The target is a bacterial DUF5655 domain-containing protein.

Target sequence: MKRDRLPPLWSCPKCGAKFVSANMWHSCGRYRLEDLFATSEPHVFKMFQKFKRMVESCGPVTMIPQKTRVVFMVRMRFAGATVRKTNLRVGLILERKLPDDPRIEKIDTFSPHSHGHYFRIDRANQLDKTMLGWIREAHDSGTQKHFERRGNAVRREKPGIRR

Starting minibinder: QNEKFFKKFLKTKSGKSTMSFVKSMFDDDEVKQIEEKMKKAKNKKDIEMVLMASMAGDENFTLN

The two are predicted to dock like this:
């Protein structure tokens, strides 16, 4: 399935975060990124900065700081990092189950095509080229717009706008 | 009554994994809202729809 181009982004008037649709669920500035690392060892923040750069290298993303973690989304949430005292727990949502890798703590399957992977990252060099490839897969999945559901809300996609 | 499937689902390994994941990706207030929506689920497909809508940030989605 091909991914469509992103529509013009809506900026939250309260916090400035940008989303593909108005009034998206988010923390709305409740948590500052720096506060998440206040009790962590300094290398945890440096690992997060590397992870964030890798995520951002894949294309447009919105970062949502929460109480103990940071979540990344495009059209959908696709990645995150939980902050621990001495390490980082990286989460990636992929459309396939990865084979065994010593960094993987857990894999949760939600549907045949949606699997949450949790990685324990103790050192920056564990965020390597292989991990970047997986981050790109997750980012691509997060740009998909095939969610059209029956219910009280109908998510409408803008037609392809001129170039 | 209206929570019968959801209560049974939560006892399964799949249900526990799903809620652990939800709690790992959403703030407490959002988790509560997601749980309220999932309580209306009649099957696992309904759970998956609520989860996908939540991952897309669609707070207005509800099961009927």
């Amino acid at each position: 399935m091909k991914r469509d181009r992103l529509p013009p982004l809506w900026s939250c008037p309260k916090c400035g975060a940008k989303f593909v649709s108005a009034n998206m669920w988010h923390s709305c500035g409740r948590y500052r990124l720096e506060d998440l690392f206040a009790t962590s060892e300094p290398h945890v923040f440096k690992m997060f900065q590397k992870f964030k750069r890798m995520v951002e290298s894949c294309g447009p993303v919105t970062m949502i700081p929460q109480k103990t973690r940071v979540v990344f989304m495009v059209r959908m949430r696709f990645a995150g990092a939980t902050v621990r005292k001495t390490n980082l727990r990286v989460g990636l949502i992929l459309e396939r189950k990865l084979p065994d890798d010593p960094r993987i703590e857990k894999i949760d399957t939600f549907s045949p095509h949606s699997h949450g992977h949790y990685f324990r990252i103790d050192r920056a060099n564990q965020l390597d080229k292989t991990m970047l490839g997986w981050i790109r897969e997750a980012h691509d999945s997060g740009t998909q717009k095939h969610f059209e559901r029956r219910g009280n809300a109908v998510r409408r996609e803008k037609p392809g706008i001129r170039r | 009554q209206n929570e019968k499937f959801f209560k049974k689902f939560l006892k399964t390994k799949s249900g526990k994994s799903t809620m652990s994941f939800v709690k790992s990706m959403f703030d407490d207030d959002e988790v509560k809202q997601i749980e309220e929506k999932m309580k209306k689920a009649k099957n696992k497909k309904d759970i998956e729809m609520v989860l996908m809508a939540s991952m897309a940030g669609d707070e207005n989605f509800t099961l009927n």

Every structure and binding outcome here comes from prediction, and none from measurement.

Problem: The starting design is the first parent. How does K37V, in binder helix 3, compare?

Solution: It is predicted to bind worse. Lys37 grazes target Trp25, whereas Val37 makes no lasting contact. Binder Gln33 also leaves that ring, and binder Met25 loses a backbone hydrogen bond to target Gln66, so the cost may be indirect.

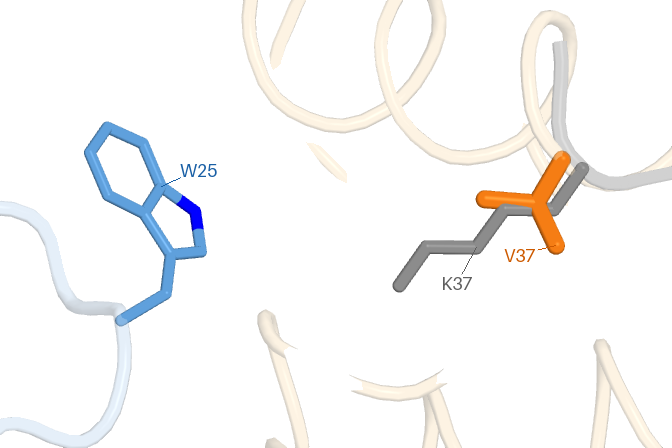
K37V beside target Trp25, with the old side chain gray, the new one orange and the target blue. Throughout, dashed lines are the polar contacts of just the one model drawn; the discussion ignores those that don't recur across predictions.

Problem: What does M52K do in helix 4?

Solution: Predicted binding is about unchanged, and the parent stays. Met52 rests against target Met76 and Phe147. Lysine keeps only the Met76 contact, presumably through the hydrocarbon part of its side chain.

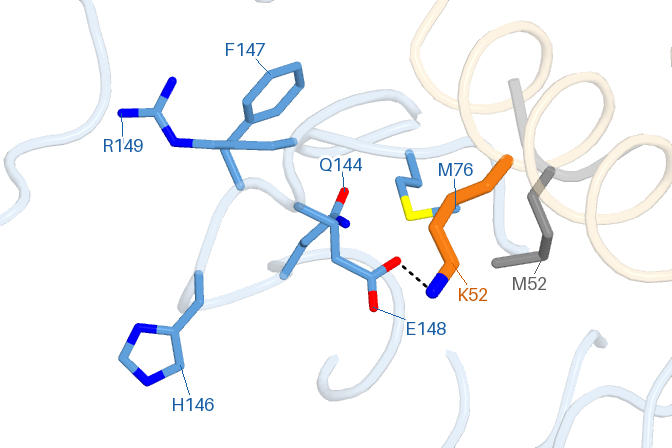
M52K with target Met76, His146 and Phe147.

Problem: What if M52K comes with M25W, in helix 2?

Solution: The predicted gain is large, and this mutant becomes the parent. Binder Met25 lay against target Arg77. Tryptophan keeps its backbone hydrogen bonds to target Gln66 and Arg77, but nestles among target Val71, Phe78, Ala79, Gly80, Gly91, Ile93 and Tyr118, also hydrogen bonding to Tyr118. Lys52 only brushes target Met76 and was neutral alone, so the gain probably comes from the broad indole filling a mostly nonpolar pocket, where glycines leave room.

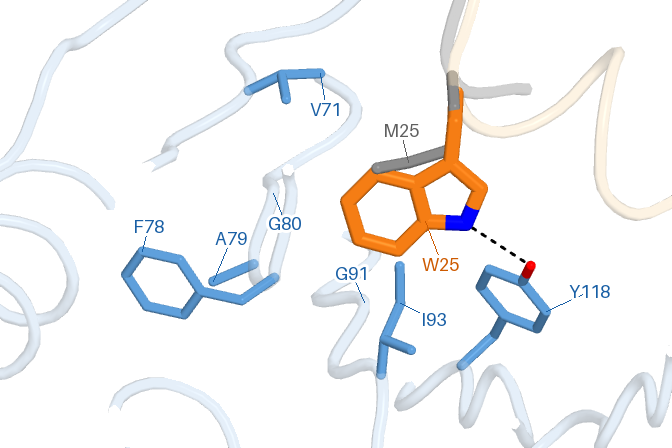
M25W among target Val71, Phe78, Ala79, Gly80, Gly91, Ile93 and Tyr118.

Problem: How does E30S, in helix 3, fare?

Solution: The modelled interface deteriorates. Glu30 lies against target Trp25, which serine seems too short to cover. The binder shifts, and its Asp27 loses contacts with target Gln66, Lys67 and Arg69.

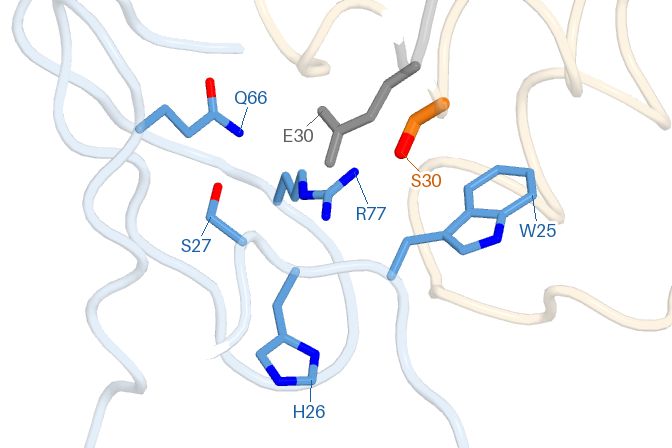
E30S with target Trp25, Gln66 and Arg77.

Problem: What follows from D27S, in the loop after helix 2?

Solution: Predicted binding is reduced. Binder Asp27 hydrogen bonds to target Ser27 and the Lys67 backbone, touches Gln66 and forms a salt bridge with Arg69. Serine makes only glancing contacts, suggesting that this polar site favors a carboxylate's reach and charge.

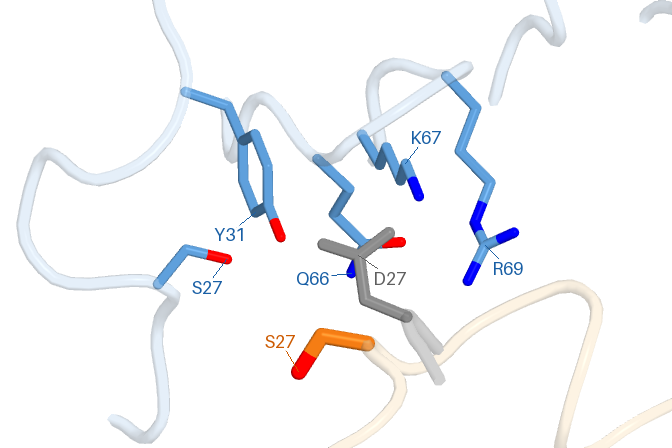
D27S with target Ser27, Gln66, Lys67 and Arg69.

Problem: What do D29F in helix 3 and L51A in helix 4 do together?

Solution: They bring a predicted loss. Asp29 was just touching target Arg30; Phe29 instead meets target Trp25. Ala51, like leucine, contacts target Phe110. The binder shifts and its Asp27 loses the bridge to target Arg69, but neither change can be singled out.

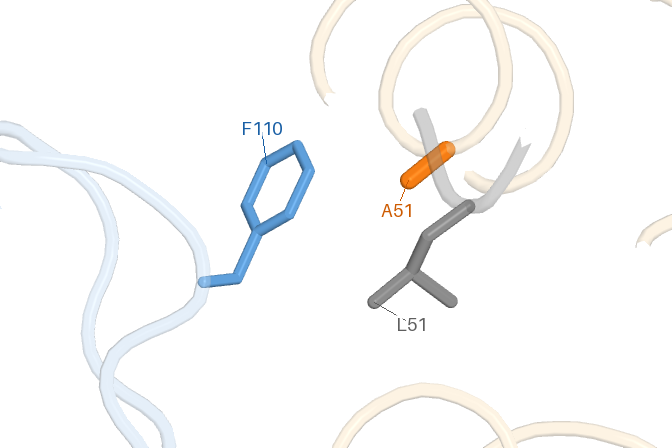
L51A beside target Phe110.

Problem: How does S17L in helix 2 fare with K52Y in helix 4?

Solution: This mutant is inferior by the score. Leucine cannot replace Ser17's hydrogen bond to the target Thr109 backbone, and merely skims Asp108. Tyr52 sits more fully against target Met76 than lysine did, while binder Asp27 loses its salt bridge. Either change could be responsible.

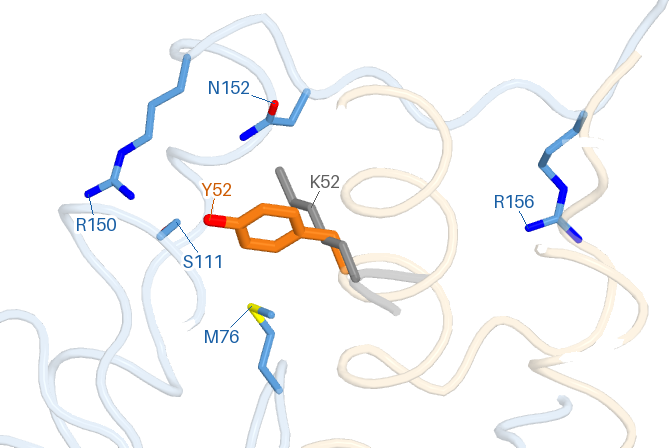
K52Y with target Met76, Ser111 and Arg150.

Problem: What about S17Q alone?

Solution: Predicted binding holds level. Gln17 also gives up the hydrogen bond, lightly touching target Ile107, Asp108 and Thr109, so that bond appears dispensable.

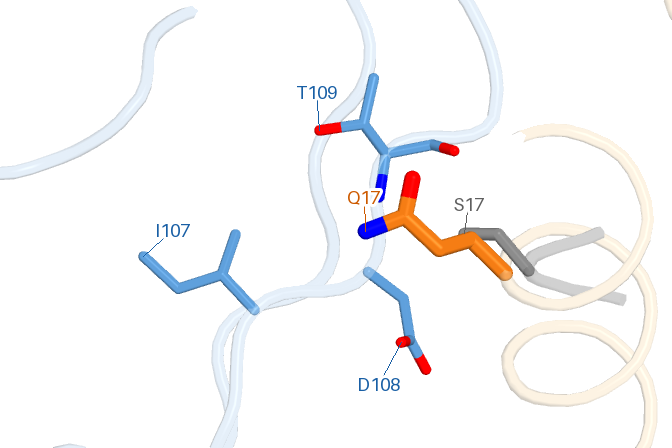
S17Q with target Ile107, Asp108 and Thr109.

Problem: What results from S20K in helix 2 plus A56L in helix 4?

Solution: The pair is predicted to bind worse. Ser20 hydrogen bonds to target Lys106 and Asp108; Lys20 loses these bonds and puts a positive charge near Lys106. Leu56 turns alanine's faint contacts into packing against target Arg75, Met76 and Phe147, and the binder shifts. Charge repulsion is a plausible cause, though the added bulk could also matter.

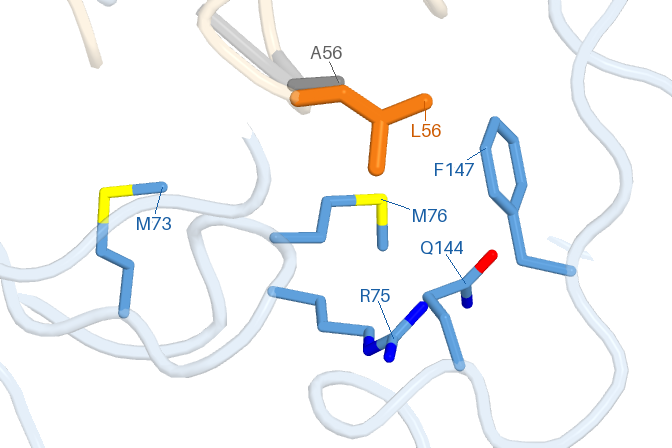
A56L with target Arg75, Met76 and Phe147.

Problem: And A56V with E59P, in the loop after helix 4?

Solution: Predicted binding is reduced. Val56 meets target Met76 more fully than alanine did, while Pro59 trades glutamate's contact with target Trp25 for Met24. Binder Asp27 loses its salt bridge. Leaving the tryptophan or stiffening the loop may hurt, but the changes are not tested separately.

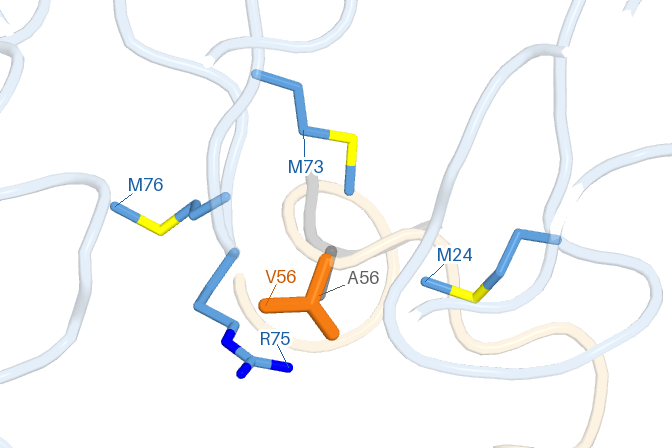
A56V with target Met24, Met73, Arg75 and Met76.

Problem: How does K52L, in helix 4, compare with the parent?

Solution: They are about equal by the score. Leucine settles against target Met76, which lysine only brushed, and binder Asp27 loses its salt bridge. The extra nonpolar contact brings no net predicted gain.

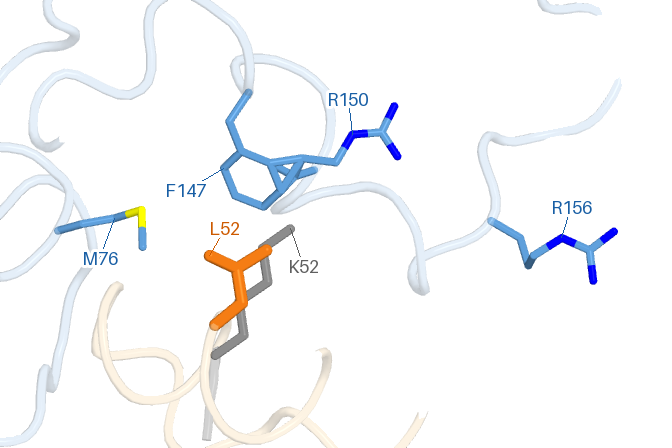
K52L with target Met76 and Phe147.

Problem: What happens when S17Q and D27S are combined?

Solution: The modelled interface deteriorates. Gln17 loses the bond to target Thr109, and the new serine loses aspartate's bonds to target Ser27, Lys67 and Arg69. Given the single mutants, D27S is the likely cause.

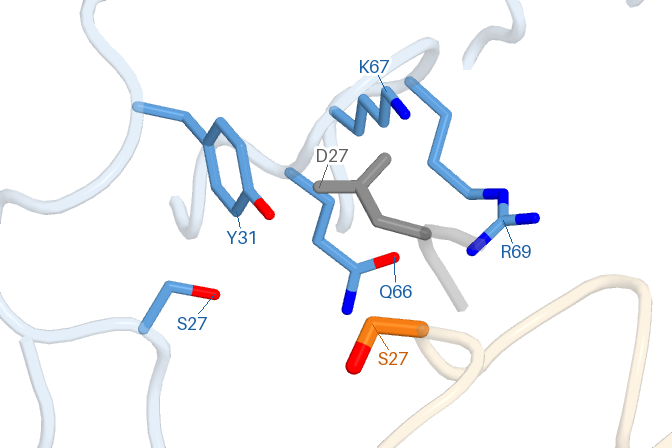
D27S with target Ser27, Tyr31, Gln66, Lys67 and Arg69.

Problem: What does E30L do in helix 3?

Solution: Predicted binding is essentially unchanged. Leucine covers target Trp25 as glutamate did. Since serine hardly reached the ring and fared worse, size seems to matter more here than charge.

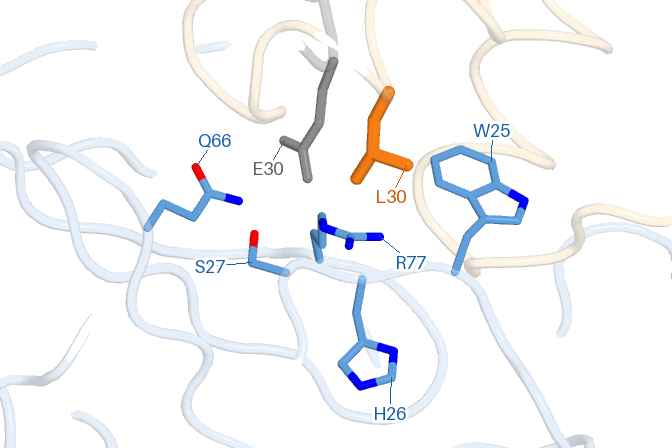
E30L with target Trp25, Gln66 and Arg77.

Problem: How does F26L, in the loop after helix 2, fare?

Solution: There is no clear predicted gain or loss. Leucine preserves both the backbone hydrogen bond to target Arg69 and the packing against Arg77, so an aromatic ring appears unnecessary.

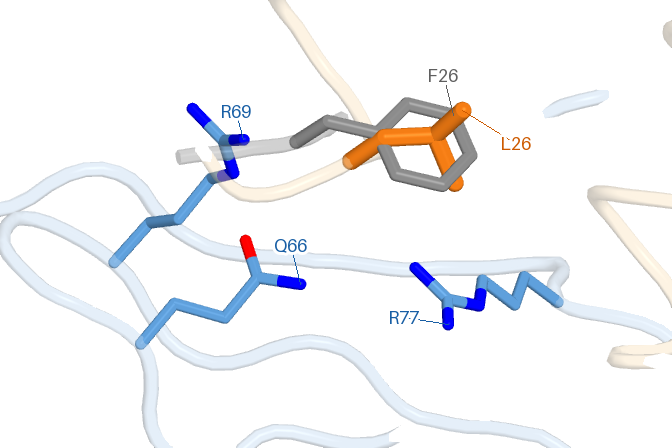
F26L with target Gln66, Arg69 and Arg77.

Problem: What if F26L is joined by M55E, in helix 4?

Solution: The predicted loss is large. In the parent, Phe26 and Met55 both lie against target Arg77, and Met55 pairs with it backbone to backbone. The mutant cannot be placed reliably, so its contacts are unknown. F26L alone was neutral, which implicates M55E: perhaps a carboxylate is costly to bury here, even beside an arginine.

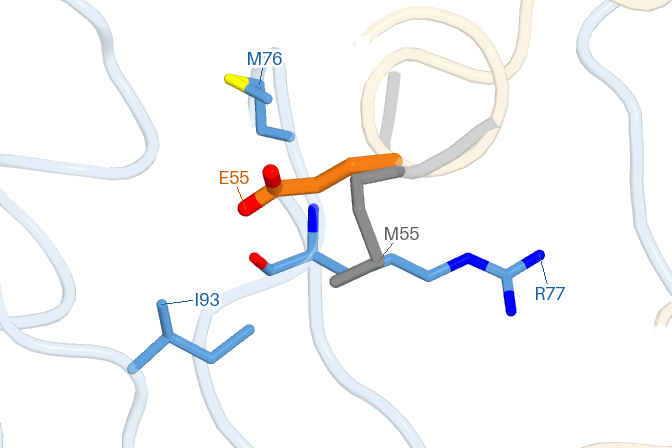
M55E laid onto the parent's pose, with target Met76, Arg77 and Ile93.

Problem: What is the effect of L51V, in helix 4?

Solution: The modelled interface improves, and this mutant becomes the parent. Valine retains leucine's contact with target Phe110. Elsewhere, binder Thr18 now reaches Phe110, binder Phe21 gains a backbone hydrogen bond to target Asp108, and binder Gln33 hydrogen bonds to target Trp25. The smaller side chain may let neighboring helices settle more snugly.

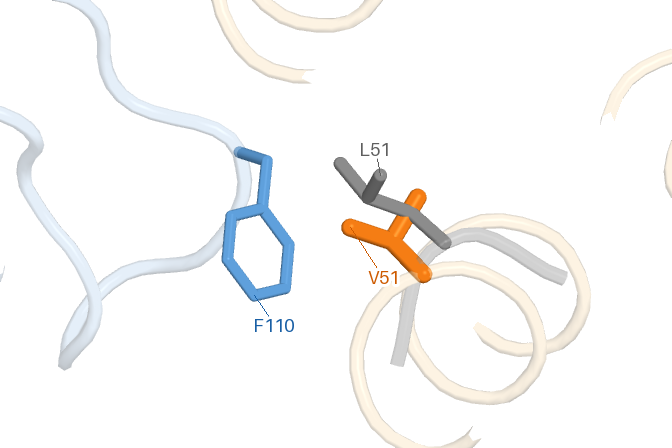
L51V beside target Phe110.

Problem: How does K52R fare in this parent?

Solution: Predicted binding stays about the same. Lys52 now touches target Met76, Phe110 and His146; arginine keeps Met76, reaches Phe147 and hydrogen bonds to Ser111. Binder Met49 and Ala53 lose contact with Phe147, so the effects may cancel.

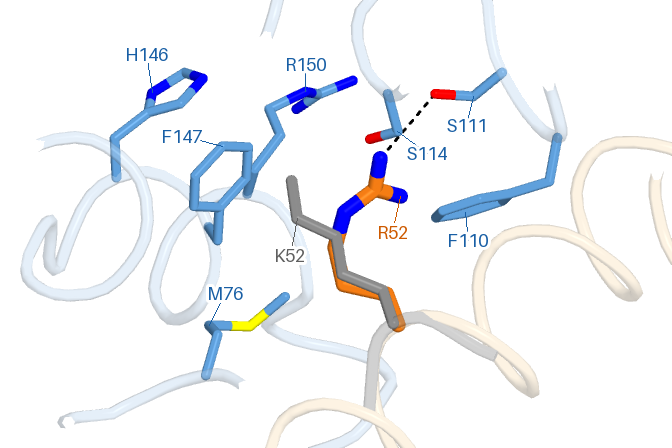
K52R with target Met76, Phe110, Ser111, His146 and Phe147.

Problem: What do S20Y in helix 2 and A53H in helix 4 do together?

Solution: The mutant is predicted to bind worse. Tyr20 lies against target Lys106, Asp108 and Tyr118 and hydrogen bonds to Arg89, but forfeits serine's bonds to Lys106 and Asp108. His53 loses alanine's contact with target Phe147, and binder Phe21 lets go of Asp108. Each change's share is unknown.

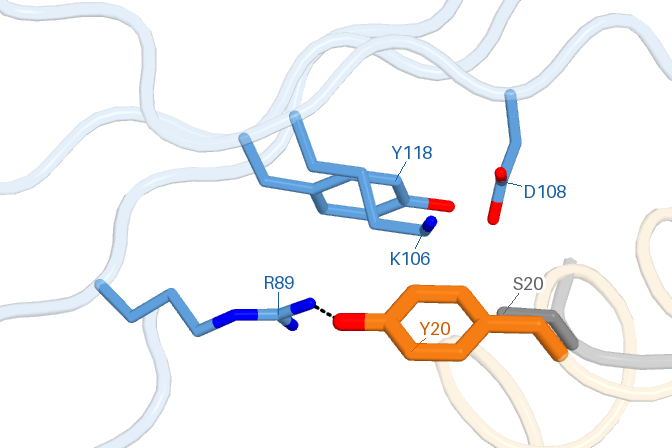
S20Y with target Arg89, Lys106, Asp108 and Tyr118.

The best design carries M25W, L51V and M52K. It is predicted to bind far better than the start, with a confidently modelled interface.

Final sequence: QNEKFFKKFLKTKSGKSTMSFVKSWFDDDEVKQIEEKMKKAKNKKDIEMVVKASMAGDENFTLN

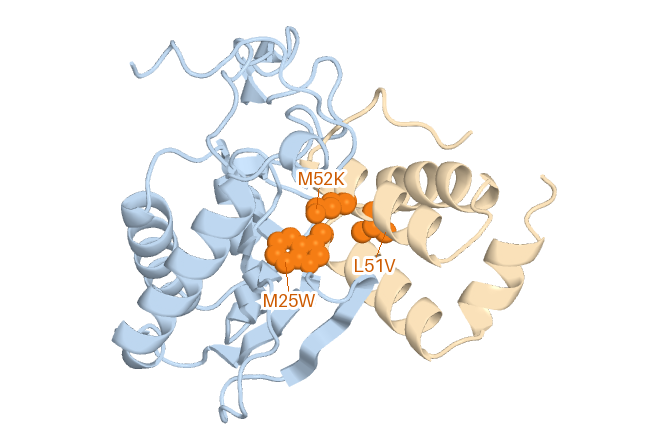
The final complex, with the target pale blue, the binder pale orange and the changed side chains as orange spheres.

The predictions favor, above all, tryptophan at binder position 25, filling the pocket on the target's strands around Gly80, Ile93 and Tyr118. Nearby, they favor binder Asp27 for its polar network, although its salt bridge to target Arg69 also disappears in neutral mutants. Target Arg77 suits nonpolar partners: methionine at binder position 55, and phenylalanine or leucine at 26. Valine is preferred to leucine at 51, against target Phe110. Target Trp25 is best kept covered by binder Gln33, Ile34, Lys37 and Glu59, with glutamate or leucine at 30. Position 52 tolerates methionine, lysine, leucine or arginine, and 17 accepts serine or glutamine.

The predictions argue against serine at 27 or 30, valine at 37 and especially glutamate at 55. Less certainly, since the evidence comes from paired changes, they favor keeping the small, hydrogen-bonding Ser20 over placing lysine or tyrosine beside target Lys106.